The target is an L,D-TPase catalytic domain-containing protein from an Acidobacteriota bacterium.

Target sequence, possibly one domain of the protein: MVMTRYERRQLKWIKVSEPIPVVVGRTGMAWDPGLRREHADRYPGPIKHEGDGRSPAGVFQLKRGTFGFATELPGSRFYMPLTSTIECVDDPDSRYYGRIVDRASVDHMDWKSSEKMSSIPQYRWGVVVNYNMDQPVRGDGSCVFLHEWSGPANGTAGCTAISPHDIEDLVRWVDGEGRAVLVQLPKREYQRFRIHWQLPALD

Starting nanobody, numbered sequentially along the chain: EVQLVESGGGLVQPGGSLRLSCAASGGSISNSFLGWFRQAPGKEREFVAAIHVFLGITAYADSVKGRFTISADNSKNTAYLQMNSLKPEDTAVYYCAKAKDDDSDDWGQGTLVTVSS

All structures and binding outcomes here are computer predictions, not measurements.

## Step 1: Position 54

The first change was Phe54Ala in the binder's CDR2, where the phenyl ring lay against the target's Leu35, Val59 and Trp197. The variant was a far poorer predicted binder and could not be placed reliably on the target. A lone methyl group probably left this hydrophobic patch unfilled. The starting design remained the template, the sequence on which further changes were made.

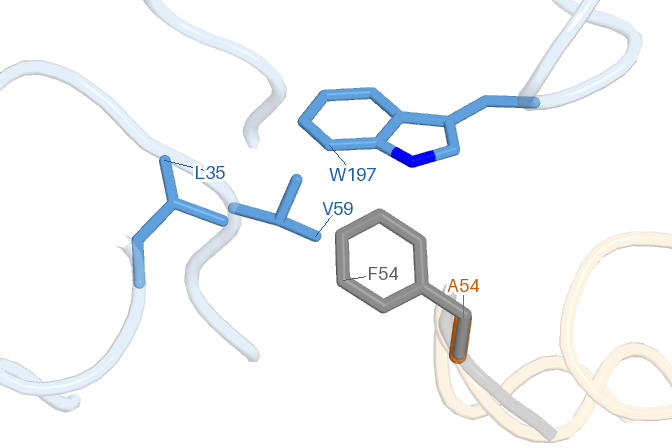
Phe54Ala beside target Leu35, Val59 and Trp197, with the old side chain gray, the new one orange and target residues blue. Each close-up shows one of several predicted models, with close polar atoms joined by dashes; the text follows the consensus of the predictions, so the two can differ.

## Step 2: Positions 31, 56 and 59

Asn31Tyr in CDR1 came with Gly56Arg and Ala59Trp in CDR2. Asn31 had only grazed the target's His196, Trp197 and Gln198, Gly56 had brushed its Gln61 and Val181, and Ala59 had no lasting contact. The calculation favored the combination, which became the template.

Tyr31 settled against target His196 and Trp197, and Trp59 against Arg8, while Arg56 stayed peripheral. Binder Phe33 gained target Leu11, Leu55 gained Trp13, and His52 formed a hydrogen bond to the Gln198 backbone, although Phe54 lost Leu35. The added aromatic surface plausibly helped, but this step could not apportion the credit.

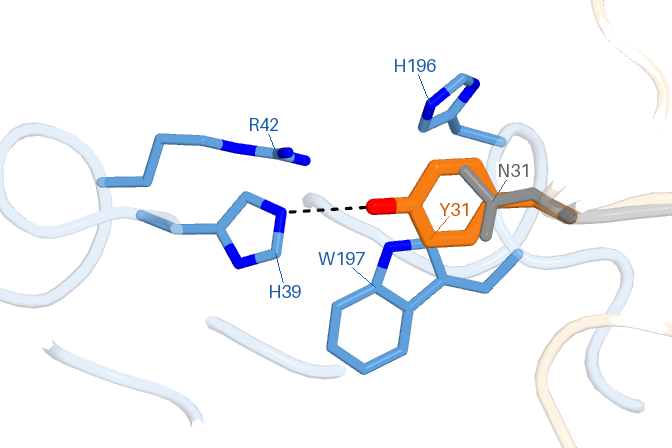
Asn31Tyr with target His39, Arg42, His196 and Trp197.

## Step 3: Positions 50, 57 and 58

Ala50Trp, Ile57Tyr and Thr58Glu were combined in CDR2. Ala50 had lightly touched the target's Gln10 and Leu11, Ile57 had rested on its Val181, and Thr58 had skimmed its Arg8 and Arg179. This variant ranked worse and was dropped.

Trp50 reached target Arg8, Gln10 and Leu11 and hydrogen-bonded to the Gln10 backbone, Tyr57 added Arg8, and Glu58 made a salt bridge with Arg179. Despite these and other gains, the contacts that binder Phe33, His52 and Leu55 had acquired in step 2 disappeared. The extra bulk may have shifted the binder out of a better fit.

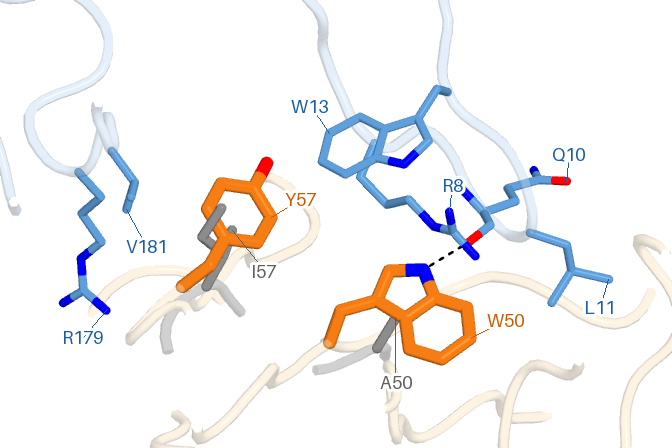
Ile57Tyr and Ala50Trp with target Arg8, Gln10, Leu11, Trp13, Arg179 and Val181.

## Step 4: Position 31

Tyr31Val replaced the ring that lay against the target's helical His196 and Trp197. The change was predicted to impair binding and was not kept. Valine made no steady contact, and a new salt bridge from binder Asp101 to target Arg194 did not compensate. Valine was probably too short to reach the helix, suggesting that Tyr31 had contributed in step 2.

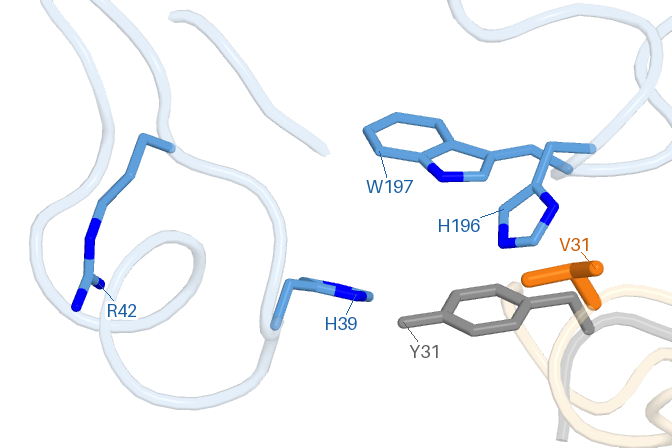
Tyr31Val with target His39, Arg42, His196 and Trp197.

## Step 5: Position 31

Tyr31Asp put a carboxylate in place of the same ring, opposite target His196 and Trp197. The calculation strongly disfavored it and gave no dependable arrangement of the complex, so Tyr31 stayed. Beyond the lost aromatic contact, the cost of stripping water from a charge beside tryptophan may explain why aspartate fared worse than valine.

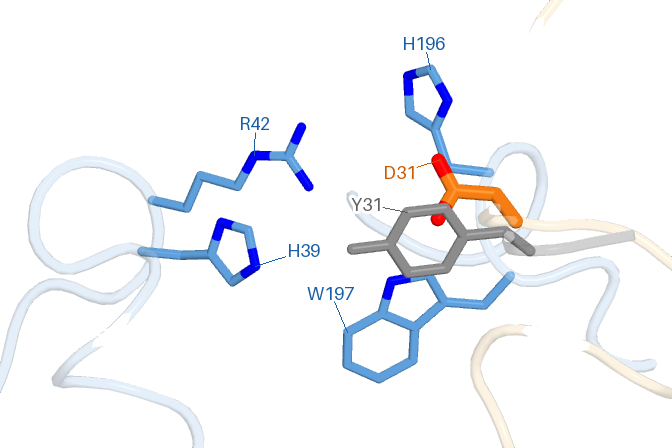
Tyr31Asp with target His39, Arg42, His196 and Trp197.

## Step 6: Position 55

Leu55Ile altered a CDR2 residue that nestled among the target's Trp13, Val59 and Leu199 and made a backbone hydrogen bond to its Gln61. The isomer was a poorer predicted binder, and leucine was retained. Ile55 kept all of this except Leu199, while binder Phe54 regained target Leu35. Branching nearer the backbone probably suited the depth of this hydrophobic site less well.

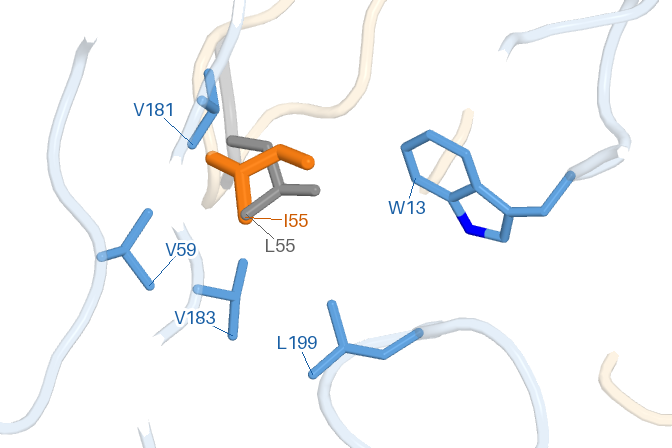
Leu55Ile with target Trp13, Val59, Val181, Val183 and Leu199.

## Step 7: Positions 31, 54 and 55

Tyr31Trp, Phe54Leu and Leu55Met came together. In the template, Tyr31 met target His196 and Trp197, Phe54 met Val59 and Trp197, and Leu55 met Trp13, Val59, Leu199 and Gln61. The variant ranked far worse and was set aside.

Trp31 added target His39 and a hydrogen bond to His196, and Leu54 kept the phenylalanine's partners. Met55 held Trp13 and found Val181 but lost the rest, with binder Arg56 taking over the bond to Gln61. Binder His52 lost its bond to target Gln198, and Ile57 lost Val181. A disturbed CDR2 seemed the likeliest cause, though no single change could be blamed.

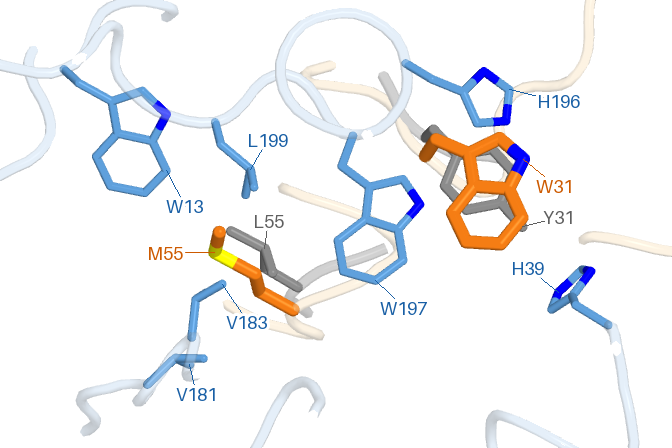
Leu55Met and Tyr31Trp with target Trp13, His39, Val181, Val183, His196, Trp197 and Leu199.

## Step 8: Position 54

Phe54Trp enlarged the ring resting on the target's Val59 and Trp197. It was predicted to impair binding severely, and the template stood. Tryptophan touched the same residues, but binder His52 lost its hydrogen bond to the target's Gln198 backbone. The larger ring may have pushed the loop out of register.

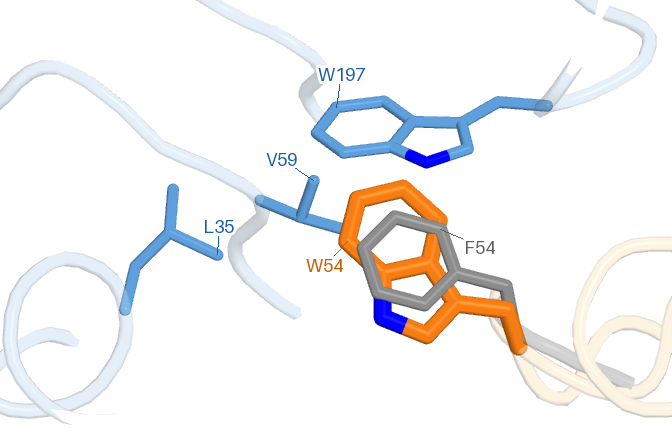
Phe54Trp with target Leu35, Val59 and Trp197.

## Step 9: Positions 31, 35 and 54

Tyr31Gln and Gly35Leu in CDR1 accompanied Phe54Tyr. Tyr31 had lain against target His196 and Trp197, Gly35 had just reached Leu11, and Phe54 had covered Val59 and Trp197. The result was a much poorer predicted binder, with no trustworthy placement, and was discarded. Losing the ring at 31, crowding position 35 or bringing a hydroxyl to a hydrophobic patch could each have contributed.

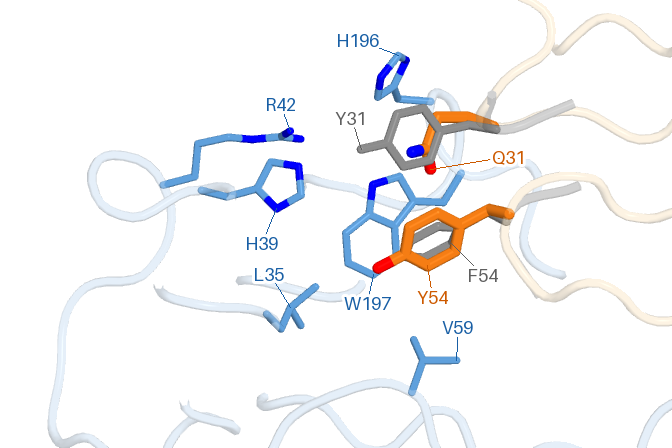
Phe54Tyr and Tyr31Gln, laid onto the template's pose, with target Leu35, His39, Arg42, Val59, His196 and Trp197.

## Step 10: Positions 31, 55 and 98

This step combined Tyr31Trp, Leu55Trp and, in CDR3, Lys98Trp. Tyr31 had contacted target His196 and Trp197, Leu55 had engaged Trp13, Val59, Leu199 and Gln61, and Lys98 had grazed Leu11. The set was heavily disfavored by the calculation and went no further.

Trp31 kept the tyrosine's partners, Trp55 met only target Val59 and Val181, and Trp98 brushed Gln198. Binder Asp102 and Asp105 made new polar links to target Lys12, but His52 lost its bonds to the backbone of both Trp197 and Gln198. The combined bulk probably unseated CDR2.

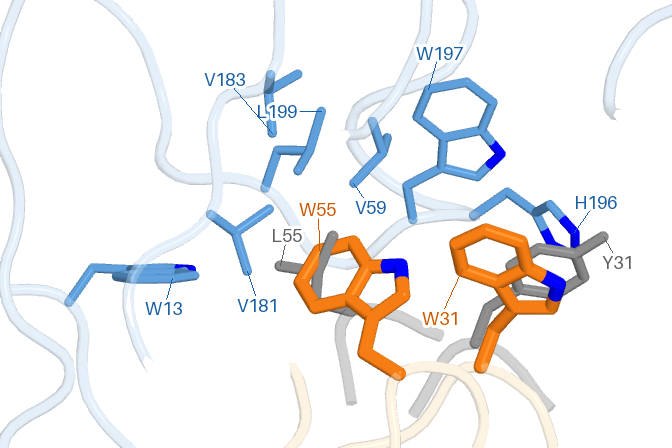
Leu55Trp and Tyr31Trp with target Trp13, Val59, Val181, Val183, His196, Trp197 and Leu199.

## Step 11: Position 105

Asp105Val changed a CDR3 residue that only skimmed the target's Leu11. The variant was a better predicted binder and became the template. Valine's contact with that leucine was just as slight, so the contacts did not explain the gain. Removing a charge beside a hydrophobic side chain may have helped.

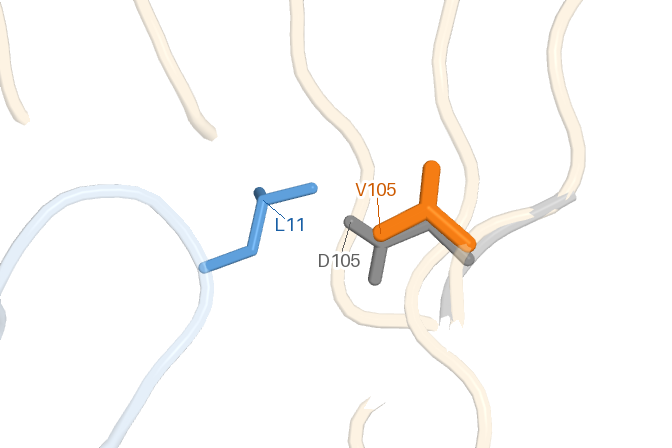
Asp105Val with target Leu11.

## Step 12: Positions 32, 33 and 50

Ser32Asn and Phe33Arg in CDR1 were joined by Ala50Trp. Ser32 had brushed target Gln198, and Ala50 had brushed Gln10 and Leu11. Phe33 had spread across the target's Arg8, Leu11, Lys12 and Trp13, with a backbone hydrogen bond to Gln198. The variant ranked much worse, yielded no credible complex and was dropped. An arginine near the target's positive Arg8 and Lys12 was one suspect, and crowding by Trp50 another.

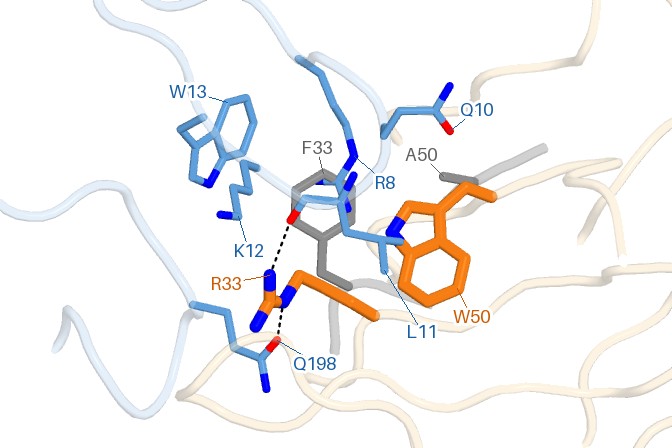
Phe33Arg and Ala50Trp with target Arg8, Gln10, Leu11, Lys12, Trp13 and Gln198.

## Step 13: Position 54

Phe54Ile exchanged the ring on target Val59 and Trp197 for a branched aliphatic group. Predicted binding was greatly impaired, and phenylalanine stayed. Ile54 kept target Trp197 but traded Val59 for His39. Binder Leu55 gained target Val183, and His52 again lost its bond to Gln198. Taken with alanine and tryptophan, this suggested a site needing the size and flatness of a phenyl ring.

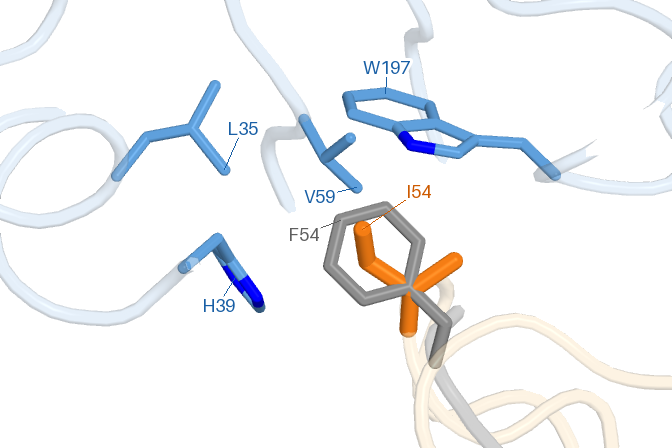
Phe54Ile with target Leu35, His39, Val59 and Trp197.

## Step 14: Position 33

Phe33Trp enlarged the residue that contacted target Arg8, Leu11, Lys12 and Trp13 and bonded through its backbone to Gln198. The calculation strongly disfavored the change, and it was not carried forward.

Trp33 kept target Arg8 and Trp13 and engaged Gln198 more closely, but let go of Leu11 and Lys12. Binder His52 lost its bond to target Gln198, and Leu55 lost Trp13 and its bond to Gln61. The indole was probably too large to fit without displacing CDR2.

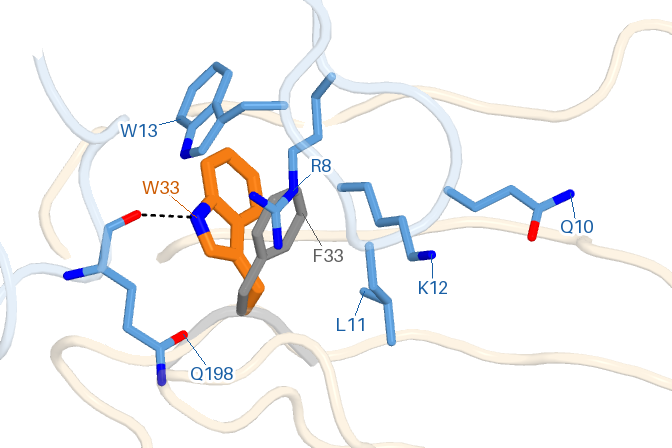
Phe33Trp with target Arg8, Gln10, Leu11, Lys12, Trp13 and Gln198.

## Step 15: Position 56

Arg56Lys swapped basic residues at a CDR2 position in glancing contact with target Gln61. The variant ranked about the same, and the template kept arginine. Lysine merely brushed the target's Gln61 and Arg179, consistent with an edge position where either side chain could remain in solvent.

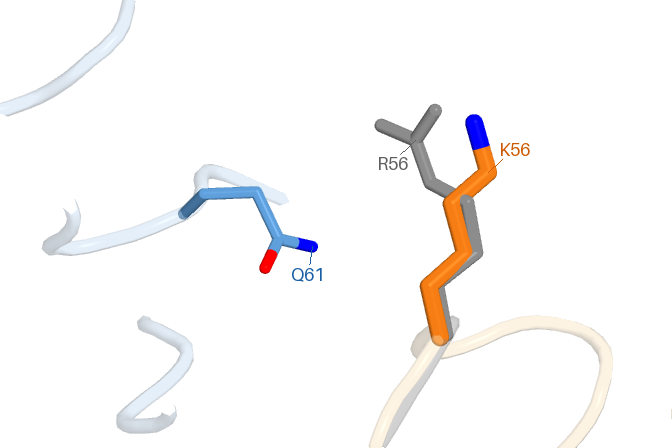
Arg56Lys with target Gln61.

## Step 16: Positions 33, 54 and 99

Phe33Gln and Phe54Ser were combined with Ala99Leu in CDR3. Phe33 had covered target Arg8, Leu11, Lys12 and Trp13, Phe54 had covered Val59 and Trp197, and Ala99 had rested on Leu11. Both Phe33 and Ala99 had backbone hydrogen bonds to target Gln198. This far poorer predicted binder had no reliable position on the target and was discarded. Losing the ring at 54 might have sufficed, as in step 1, leaving the other changes' effects unknown.

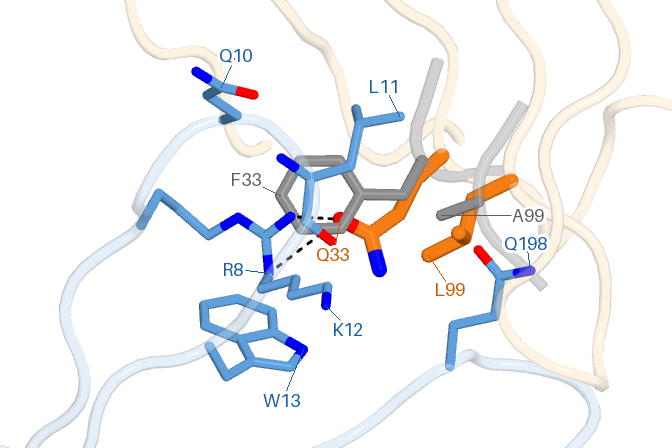
Phe33Gln and Ala99Leu with target Arg8, Gln10, Leu11, Lys12, Trp13 and Gln198.

## Step 17: Position 33

Phe33Met put a flexible chain in place of the ring facing target Arg8, Leu11, Lys12 and Trp13, next to the backbone bond with Gln198. It was predicted to improve binding and was kept. Met33 retained that bond and the hydrophobic partners, Leu11 and Trp13, while giving up Arg8 and Lys12. A slimmer nonpolar side chain probably fitted this space more easily, in keeping with tryptophan's result.

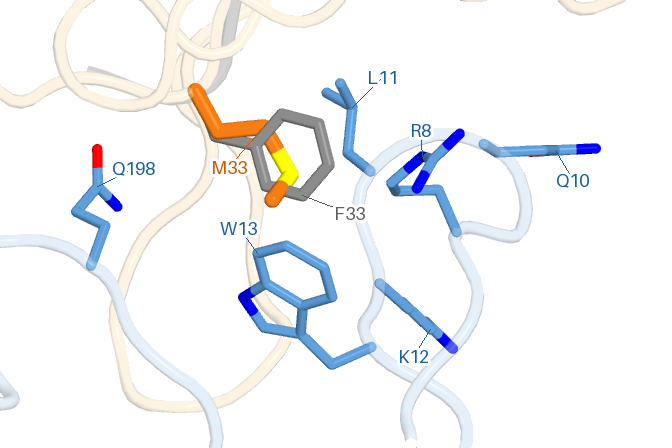
Phe33Met with target Arg8, Gln10, Leu11, Lys12, Trp13 and Gln198.

## The resulting design

The best design carried Asn31Tyr, Phe33Met, Gly56Arg, Ala59Trp and Asp105Val. It was a far better predicted binder than the starting nanobody, and its interface was modelled with confidence.

Final sequence: EVQLVESGGGLVQPGGSLRLSCAASGGSISYSMLGWFRQAPGKEREFVAAIHVFLRITWYADSVKGRFTISADNSKNTAYLQMNSLKPEDTAVYYCAKAKDDDSVDWGQGTLVTVSS

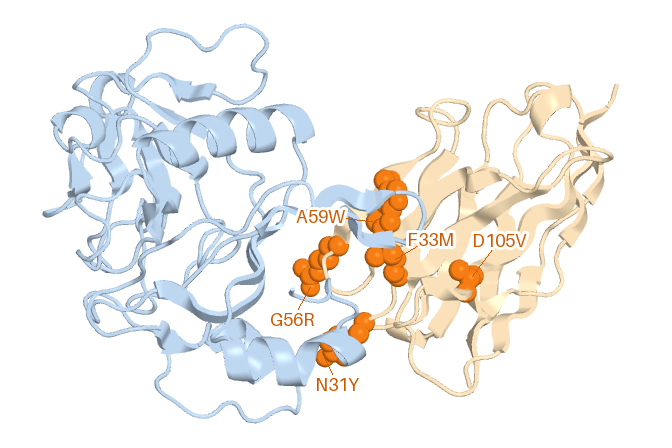
The whole final complex, with the target pale blue, the binder pale orange and side chains that differ from the start as orange spheres.

## What the predictions favor against this target

The predictions favored closely fitted nonpolar side chains on the binder: phenylalanine at 54 against target Val59 and Trp197, leucine at 55 among Trp13, Val59 and Leu199, and a slim methionine at 33 against Leu11 and Trp13. Tyrosine suited position 31, lying against target His196 and Trp197 and, in the final model, hydrogen-bonding to His39.

Binder Phe37, Ala99 and Val105 surrounded target Leu11, with valine preferred to aspartate at 105. Binder Phe47 and Trp59 met target Gln10, Trp59 and Ile57 met Arg8, and Asp101 rested on Ile195, although none of these was tested alone. Position 56 accepted either arginine or lysine.

Hydrogen bonds tied binder Met33 and Ala99 to target Gln198, Leu55 to Gln61, and His52 to the backbone of Trp197 and Gln198. The bond from His52 to Gln198 vanished in many disfavored variants and appeared worth preserving.

The calculations argued against replacing Phe54, against tryptophan at 33, isoleucine at 55, and valine or aspartate at 31. New contacts and salt bridges did not pay when they came at the expense of the existing CDR2 fit.